# Designing a minibinder against an Apilactobacillus methyltransferase-domain protein

The target was a methylated-DNA-[protein]-cysteine S-methyltransferase DNA binding domain-containing protein from Apilactobacillus, possibly a single domain of it.

Target sequence: MEKLYWDQVEYQKQKIYFTCTRKGINFINNPNTGISNIYNFYPKLDAEFVFNRRETEEYKIQLREYIDGTRKHFEVPVDLSTSKLNEQIYQKINDIDYGDTMDIKEFCDTYDFKEVDVQDAVVTNPLILIIPTHRILNVDYSEGYRKVADFKNLLLDLERK

Starting minibinder: MIIRVILDPSKTFSEIYRDIREELEDYLKSIDFFFDEDGNAIMKLVLDPSVSPSDIRFIINPSENGKYDFRVEIRRDDDSGNLIVILYARKRR

This is the structural model for those sequences.
Amino acid sequence: MEKLYWDQVEYQKQKIYFTCTRKGINFINNPNTGISNIYNFYPKLDAEFVFNRRETEEYKIQLREYIDGTRKHFEVPVDLSTSKLNEQIYQKINDIDYGDTMDIKEFCDTYDFKEVDVQDAVVTNPLILIIPTHRILNVDYSEGYRKVADFKNLLLDLERK
Amino acid sequence: MIIRVILDPSKTFSEIYRDIREELEDYLKSIDFFFDEDGNAIMKLVLDPSVSPSDIRFIINPSENGKYDFRVEIRRDDDSGNLIVILYARKRR
């Protein structure tokens, strides 16, 4: 059983949990959702959740700076476990600059991905904000679509300032 | 039939979450948990409308080395008909 350090940030009254390991940040939750949502992204995770401000402080600072609009790029270690395909997709999503967007069909044509694979990578992104999947337009979201869509719009509005 | 849900204060909250999810698999519409900075926790269960409060019993095992003191609230949500269970876990000092 591994220790998973957690804290939260708040954006416009929406609580956002995040977690890190000693290797780096591994999860940023959807807003206003219980921290147990992490198990939808890491189904085999077996961890004890620990509050320790020393372990989470730098991630919290950078997340708050992004939320305030004073940070455009993150400079923190990332501990992401994902498929090679998702790694490739996220690498190209990371090339979309702060404040820019790309339609999912254009993204797929430009980088030679299947739309279904990009759709899946976006909706399963465990590190929202850091991997800027909100910059991909016209993604089809699931049951919680309105909440996710509203948050994406807040992030796009933030980045346009 | 009575579904017995054992709350073991010696387990981690993640272990309790998984145990509950398995025990209530057929009835559970959702289960989430939340923490505060003091280490207290809330787990919210939403159960299918077919479940009544008399179908479920929460049993708190005694433990000298347990991590939490538990309290359970059960209510019917009038709008959806779902049974809502709120488990409060107060971290022991």
């Amino acid at each position: 059983m591994e220790k998973l350090y957690w804290d939260q940030v708040e954006y416009q009254k929406q609580k956002i949990y995040f977690t890190c390991t000693r290797k780096g940040i591994n999860f940023i939750n959807n807003p206003n959702t219980g921290i147990s949502n992490i198990y939808n992204f890491y189904p085999k995770l077996d961890a004890e959740f620990v509050f320790n401000r020393r372990e989470t402080e730098e991630y919290k600072i950078q997340l708050r700076e992004y939320i305030d609009g004073t940070r455009k790029h993150f400079e923190v270690p990332v501990d992401l476990s994902t498929s090679k395909l998702n790694e490739q997709i996220y690498q190209k999503i990371n090339d979309i600059d702060y404040g820019d967007t790309m339609d999912i069909k254009e993204f797929c044509d430009t980088y030679d991905f299947k739309e279904v694979d990009v759709q899946d990578a976006v909706v399963t992104n465990p590190l929202i904000l850091i991997i800027p999947t909100h910059r991909i337009l016209n993604v089809d979201y699931s049951e919680g679509y309105r909440k996710v869509a509203d948050f994406k719009n807040l992030l796009l509005d933030l980045e346009r300032k | 039939m009575i579904i017995r849900v054992i709350l073991d204060p010696s387990k981690t909250f993640s272990e309790i979450y998984r145990d509950i999810r398995e025990e209530l698999e057929d009835y559970l519409k959702s289960i989430d948990f939340f923490f505060d900075e003091d280490g207290n926790a809330i787990m919210k269960l939403v159960l299918d409308p077919s479940v009544s409060p008399s179908d479920i019993r929460f049993i708190i095992n005694p433990s000298e080395n347990g991590k939490y003191d538990f309290r359970v609230e059960i209510r019917r949500d009038d709008d959806s008909g779902n049974l809502i269970v709120i488990l409060y876990a107060r971290k022991r000092r």

All structures and effects described here were computed, and none was confirmed by experiment.

## The binder's second strand and first helix

Trial 1 applied F33M/F34D to the binder's second strand and was predicted to impair binding. Met33 kept the backbone hydrogen bonds to target Ile35 and Ser36 but lost the phenyl ring's contact with target Tyr39. Phe34 had rested against target Tyr17 and Gly34, whereas Asp34 hydrogen-bonded to that tyrosine and formed a salt bridge with target Lys15. These polar contacts may have been poor compensation for the lost rings. The starting design remained the template, the best design so far on which each trial was built.

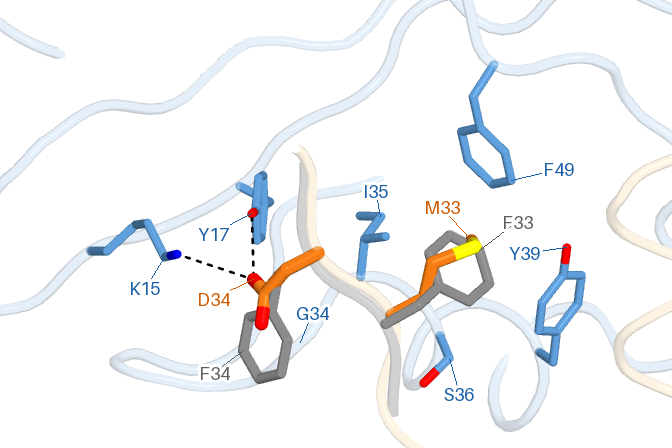
F33M/F34D near target Lys15, Tyr17, Ile35 and Tyr39, with old side chains gray, new ones orange and target residues blue. The close-ups each come from a single predicted structure, whose polar contacts are dashed; the description keeps to bonds found in a majority of the models.

In trial 2, R18L/G39Q gave stronger predicted binding. On the first helix, Arg18 had formed a salt bridge with target Asp46; Leu18 instead lay against target Tyr39, which lost its hydrogen bond to binder Ser14. On the third strand, Gln39 reached target Phe51, where glycine had made no lasting contact. Covering aromatic surface was plausibly worth more than the salt bridge, although the swaps could not be credited separately. Both entered the template.

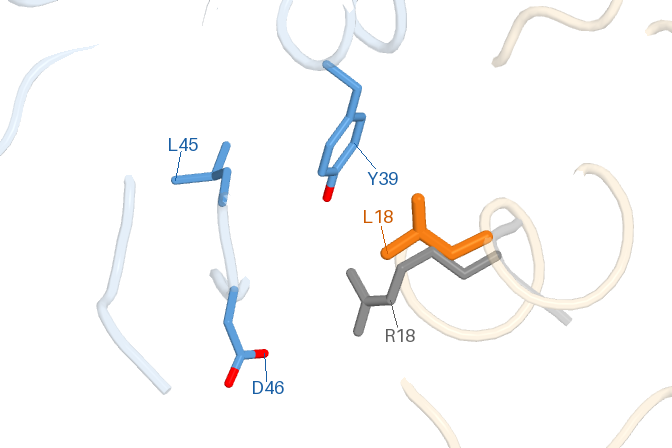
R18L with target Tyr39, Leu45 and Asp46.

## The aromatic side chains of the strand and their surroundings

Trial 3, F35I/D36V, weakened predicted binding. Like Phe35, the binder's Ile35 touched target Trp6, Ile35 and Phe49 and hydrogen-bonded through its backbone to target Tyr17. Val36 lost the aspartate's faint contact with target Trp6, and binder Phe33 parted from target Tyr39. A smaller, branched side chain may have filled the hydrophobic site at position 35 less well than a flat ring. The template was kept.

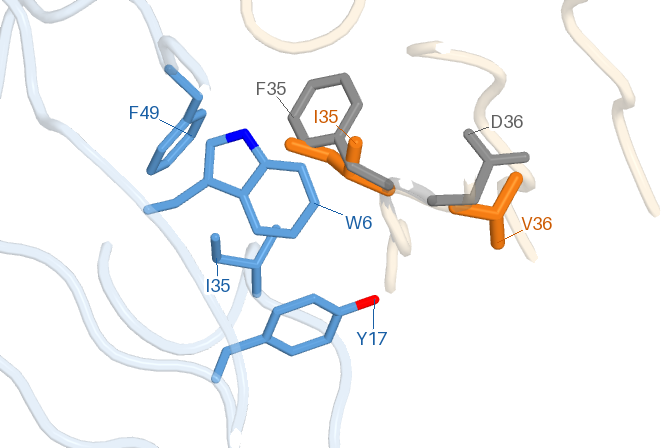
F35I/D36V with target Trp6, Tyr17, Ile35 and Phe49.

With F33L/E37L in trial 4, predicted binding was far weaker. The variant could not be placed reliably on the target, so its contacts were unknown. In the template, Phe33 had nestled among target Ile35, Ser36, Tyr39 and Phe49. Glu37, in the loop after the strand, had touched target Phe51 and paired with target Arg53, despite the nearby negative charge of target Asp7. Losing either the packing or the salt bridge could have been responsible.

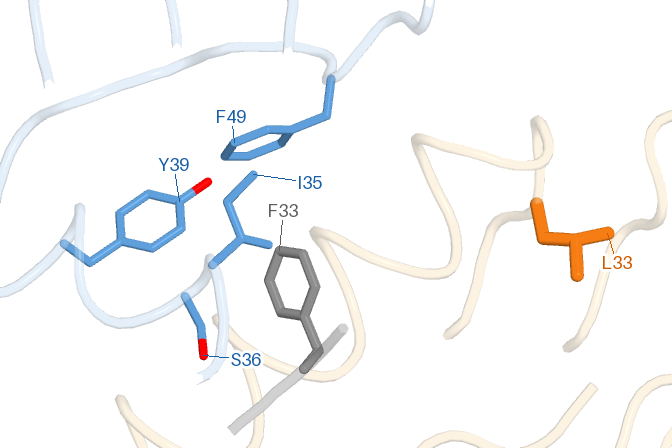
F33L, laid onto the template's pose, with target Ile35, Ser36, Tyr39 and Phe49.

Trial 5 introduced S14T/F35Y, which was predicted to impair binding severely. On the helix, Ser14 had hydrogen-bonded to the backbone of target Ala47 and touched target Phe49. Thr14 engaged target Tyr39 instead, and binder Leu18 lost contact with that ring. Tyr35 kept the partners of Phe35. The threonine's extra methyl may have displaced the helix, or the tyrosine's hydroxyl may have suited its hydrophobic surroundings poorly.

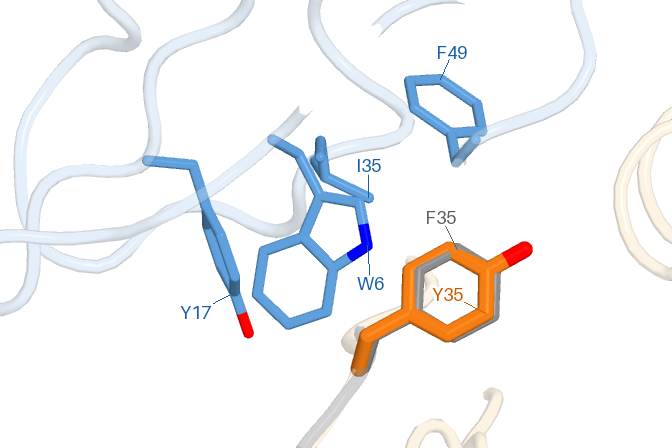
F35Y with target Trp6, Tyr17, Ile35 and Phe49.

The swaps of trial 6, F34L/Q39V, also left predicted binding much weaker. In the template, Phe34 had covered target Gly34 and Gln39 had touched target Phe51, but the variant had no dependable modelled position. Glycine leaves its backbone open to a flat ring, a fit that branched leucine may have been unable to reproduce. Valine may also have been too short to replace the glutamine.

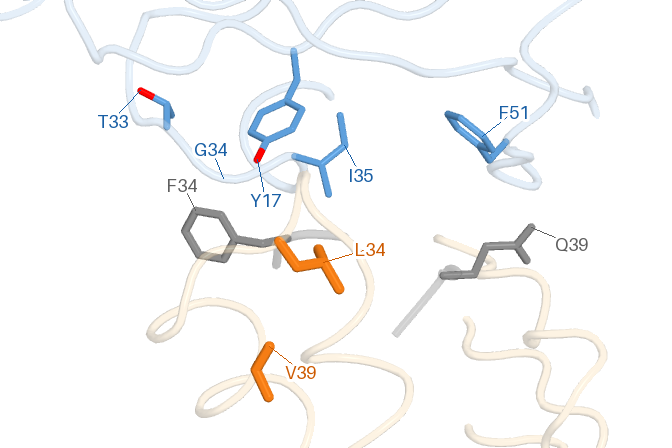
F34L/Q39V with target Tyr17, Gly34 and Phe51.

Trial 7 tested F33Y/D36T, and predicted binding fell sharply. Tyr33 retained all the partners of Phe33, while Thr36 lost the aspartate's marginal contact with target Trp6. Binder Ser14 left target Phe49 and hydrogen-bonded to target Tyr39. These small differences did not explain so large a loss, though burying a hydroxyl near hydrophobic residues was one possible cost.

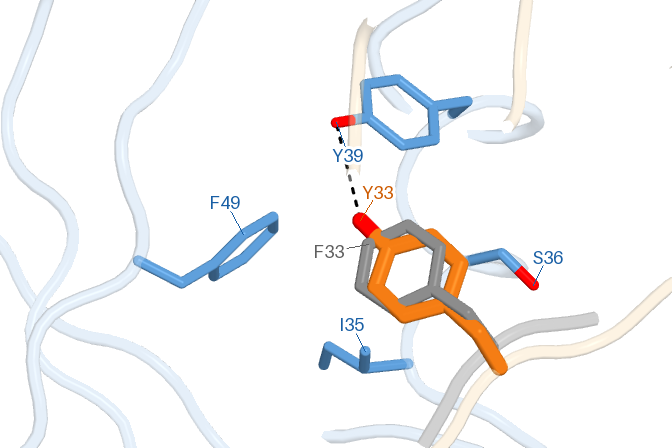
F33Y with target Ile35, Ser36, Tyr39 and Phe49.

In trial 8, D32L/F34W left predicted binding essentially unchanged. Asp32 had only grazed target Gly34 and Ser36, and Leu32 merely brushed the serine. Trp34 leaned on target Tyr17, whereas Phe34 had covered target Gly34. Position 32 thus seemed peripheral, and position 34 appeared to accept a larger aromatic ring. With nothing gained, the template stood.

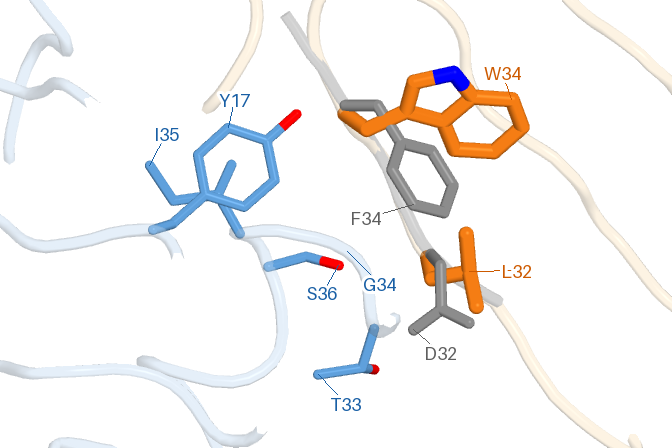
D32L/F34W with target Tyr17, Gly34 and Ser36.

Trial 9, R21W/F35N, was predicted to impair binding greatly. No trustworthy arrangement of the complex emerged. Arg21, on the helix, had only skimmed target Tyr39, whereas Phe35 had been seated against target Trp6, Ile35 and Phe49. A small polar amide in that hydrophobic site was the likelier cause, in keeping with the isoleucine and tyrosine results, but the bulky Trp21 could have contributed.

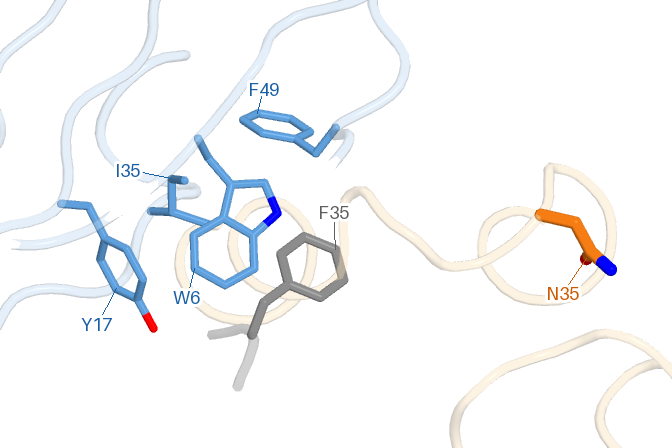
F35N, laid onto the template's pose, with target Trp6, Tyr17, Ile35 and Phe49.

Predicted binding was again far weaker in trial 10, with S14I/F34S. Ile14 still touched target Phe49 but had no hydroxyl to bond with the backbone of target Ala47. Ser34 contacted target Tyr17 and left target Gly34 uncovered. As in trial 5, binder Thr12 parted from target Glu48 and binder Leu18 from target Tyr39. This repetition suggested that a branched residue at position 14 unsettled the helix, though the missing ring may also have mattered.

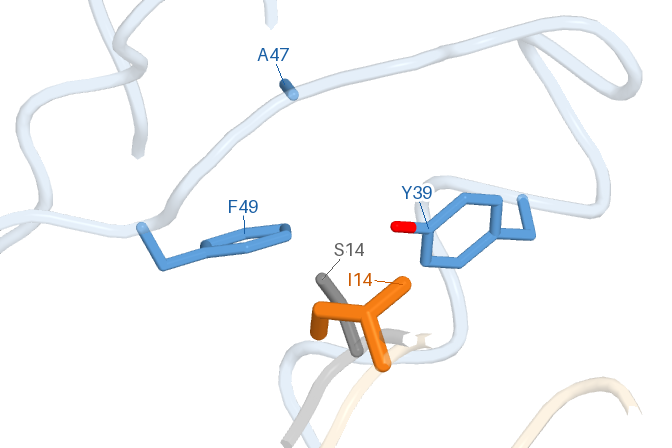
S14I with target Tyr39, Ala47 and Phe49.

Trial 11 combined K11Q/F33M and was predicted to improve binding. Neither lysine nor glutamine at position 11, in the loop before the helix, made persistent contact with the target. Met33 preserved the backbone hydrogen bonds and the packing against target Ile35, Ser36 and Phe49, but not Tyr39, and binder Gln39 lost touch with target Phe51. The contacts did not account for the gain. The result did suggest that flexible methionine fitted here and that Asp34 had been the liability in trial 1. This variant became the template.

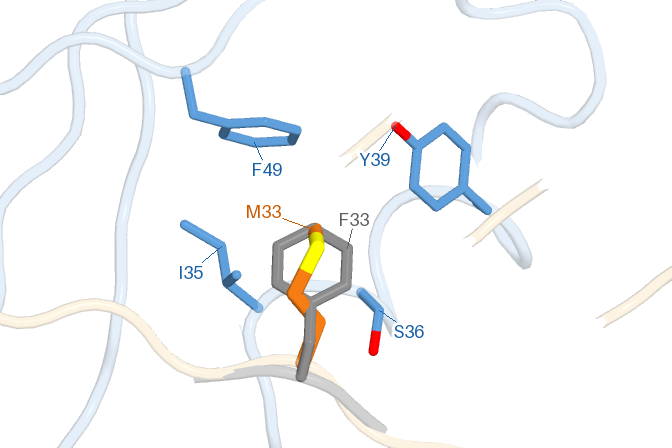
F33M with target Ile35, Ser36, Tyr39 and Phe49.

In trial 12, E23L/F34W made no appreciable difference to predicted binding. Helix position 23 stayed clear of the target with either residue. Trp34 kept the contact with target Gly34 and added target Tyr17, while binder Gln39 regained target Phe51. Tryptophan again looked an adequate substitute for phenylalanine, but the extra contacts brought no advantage and the swaps were not retained.

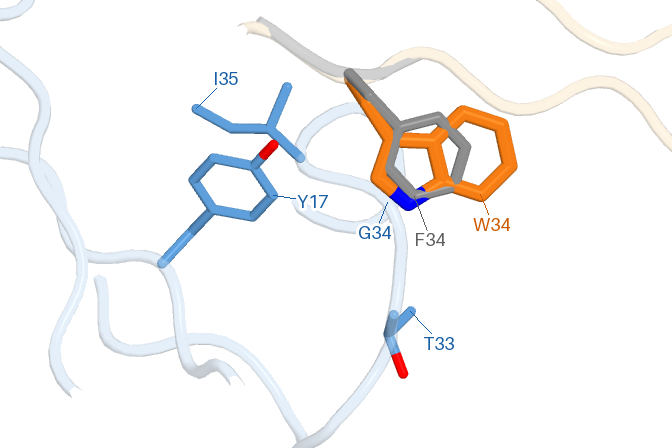
F34W with target Tyr17, Thr33, Gly34 and Ile35.

## The start of the helix and the neighboring strand

Trial 13, E15Y/F34L, produced much weaker predicted binding. Glu15, on the helix, had touched target Met1, but Tyr15 found no regular partner. Leu34 made only glancing contact with target Tyr17 and Gly34. Nearby, binder Thr12 shifted from target Glu48 to Asp46, and binder Ser14 from target Phe49 to Tyr39. Both variants carrying Leu34 had now fared very poorly, suggesting that position 34 needed a ring and that hydrophobicity alone was insufficient.

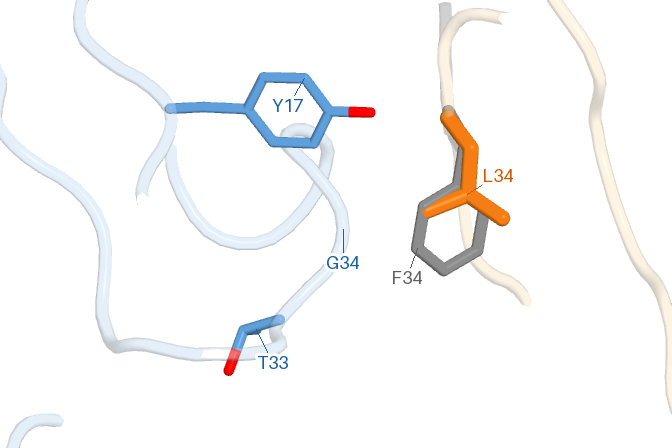
F34L with target Tyr17, Thr33 and Gly34.

Trial 14 brought in T12N/E15R, and predicted binding was stronger. Asn12, in the loop before the helix, lay against target Glu48 as threonine had. Arg15 gave up the contact with target Met1 and formed a salt bridge with target Asp46, the former partner of binder Arg18. Reversing a negative charge near this acidic part of the target was a plausible source of the gain, although Asn12 may have shared in it. Both swaps were carried into the template.

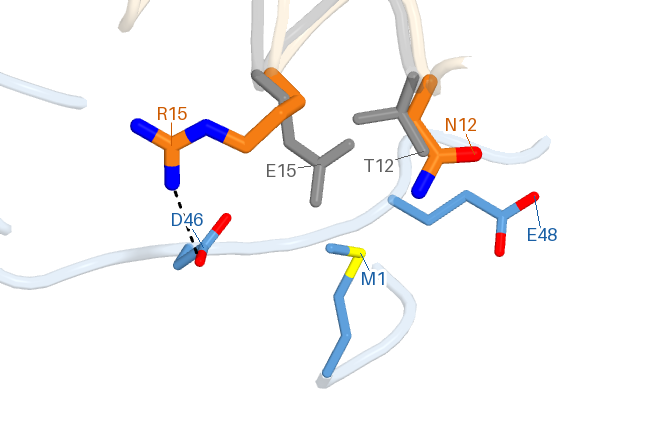
T12N/E15R with target Met1, Asp46 and Glu48.

With M33F/F34W in trial 15, predicted binding held about level. The restored Phe33 made the same contacts as methionine, and Trp34 again added target Tyr17 to the contact with target Gly34. Since tryptophan had appeared neutral before, phenylalanine and methionine seemed roughly interchangeable at position 33. This was a further reason not to credit Met33 alone for trial 11. The template stayed as it was.

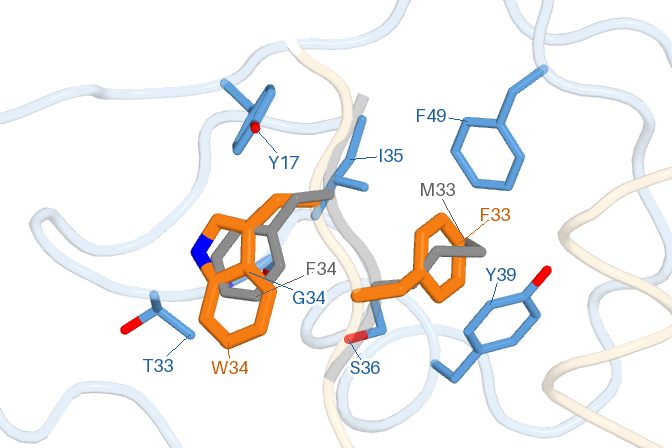
M33F/F34W with target Tyr17, Gly34, Ile35, Ser36 and Phe49.

In trial 16, F34A/D36Y was predicted to impair binding. Ala34 touched target Tyr17 but no longer covered target Gly34, and Tyr36 lost the aspartate's slight contact with target Trp6. Binder Asp32 gained hydrogen bonds to target Gly34 and Ser36, while binder Met33 lost its packing against target Ile35. As in trial 1, new polar contacts apparently failed to make up for lost packing, though the swap at position 36 might also have been costly.

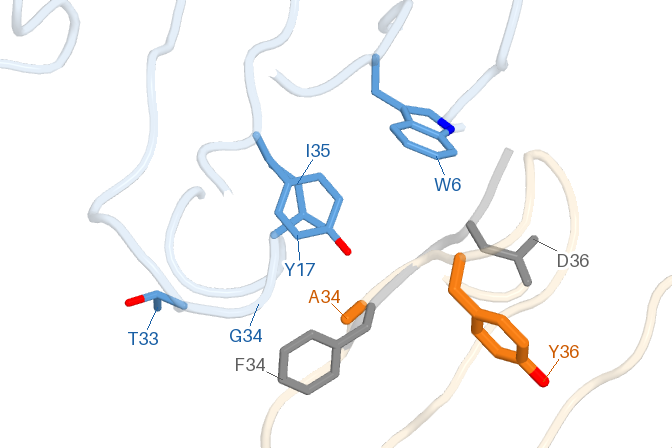
F34A/D36Y with target Trp6, Tyr17, Gly34 and Ile35.

Trial 17, R15H/D32E, had little effect on predicted binding. His15 replaced the salt bridge to target Asp46 with a hydrogen bond and also touched target Met1. Glu32 reached the backbone of target Gly34, where Asp32 had only brushed target Ser36. A side chain able to bond with Asp46 may therefore have sufficed at position 15 without a full positive charge. Neither swap was adopted.

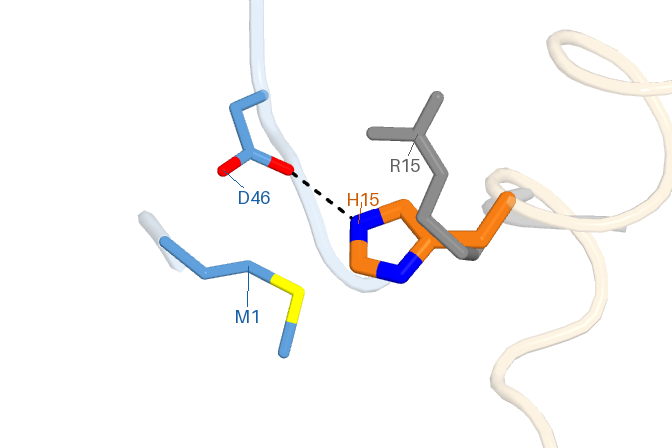
R15H with target Met1 and Asp46.

## The resulting interface

The best design was the template from trial 14, which differed from the start by K11Q/T12N/E15R/R18L/F33M/G39Q. Its predicted binding was far stronger than that of the starting design, and its interface was modelled with confidence.

Final minibinder: MIIRVILDPSQNFSRIYLDIREELEDYLKSIDMFFDEDQNAIMKLVLDPSVSPSDIRFIINPSENGKYDFRVEIRRDDDSGNLIVILYARKRR

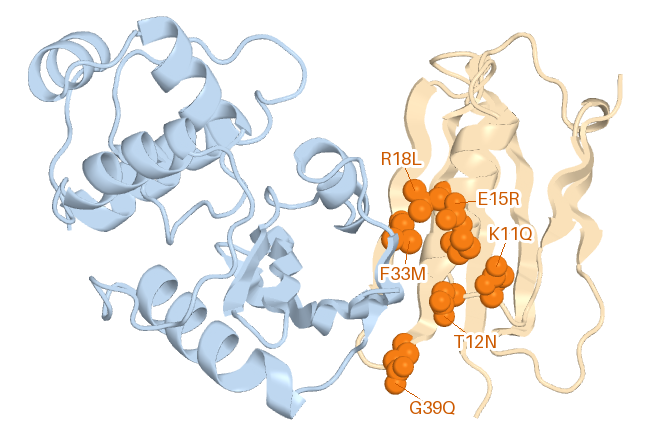
The whole final complex, with the target pale blue, the binder pale orange and side chains that differ from the start as orange spheres.

Because swaps came in pairs, the preferences of individual positions remained inferences. The predictions favored a binder strand hydrogen-bonded to target Tyr17, Ile35 and Ser36 and bearing three consecutive hydrophobic side chains. Position 33 took methionine or phenylalanine against target Ile35 and Phe49, position 34 took phenylalanine or tryptophan near target Gly34 and Tyr17, and position 35 did best with phenylalanine against target Trp6, Ile35 and Phe49. Beyond the strand, binder Glu37 paired with target Arg53 and Lys60, and binder Gln39 touched target Phe51.

On the helix, the predictions favored a small serine at position 14 bonding to the backbone of target Ala47, arginine or histidine at 15 facing target Asp46, and leucine at 18 against target Tyr39, beside the binder's unaltered Tyr17. Binder positions 23 and 32 appeared tolerant. The changes to avoid were those that accompanied weaker predicted binding: branched residues at 14, tyrosine at 15, leucine or tyrosine at 33, non-aromatic residues at 34 and replacement of Phe35. The predictions also favored keeping Asp36 and Glu37, although these were only ever changed alongside one of the strand's phenylalanines.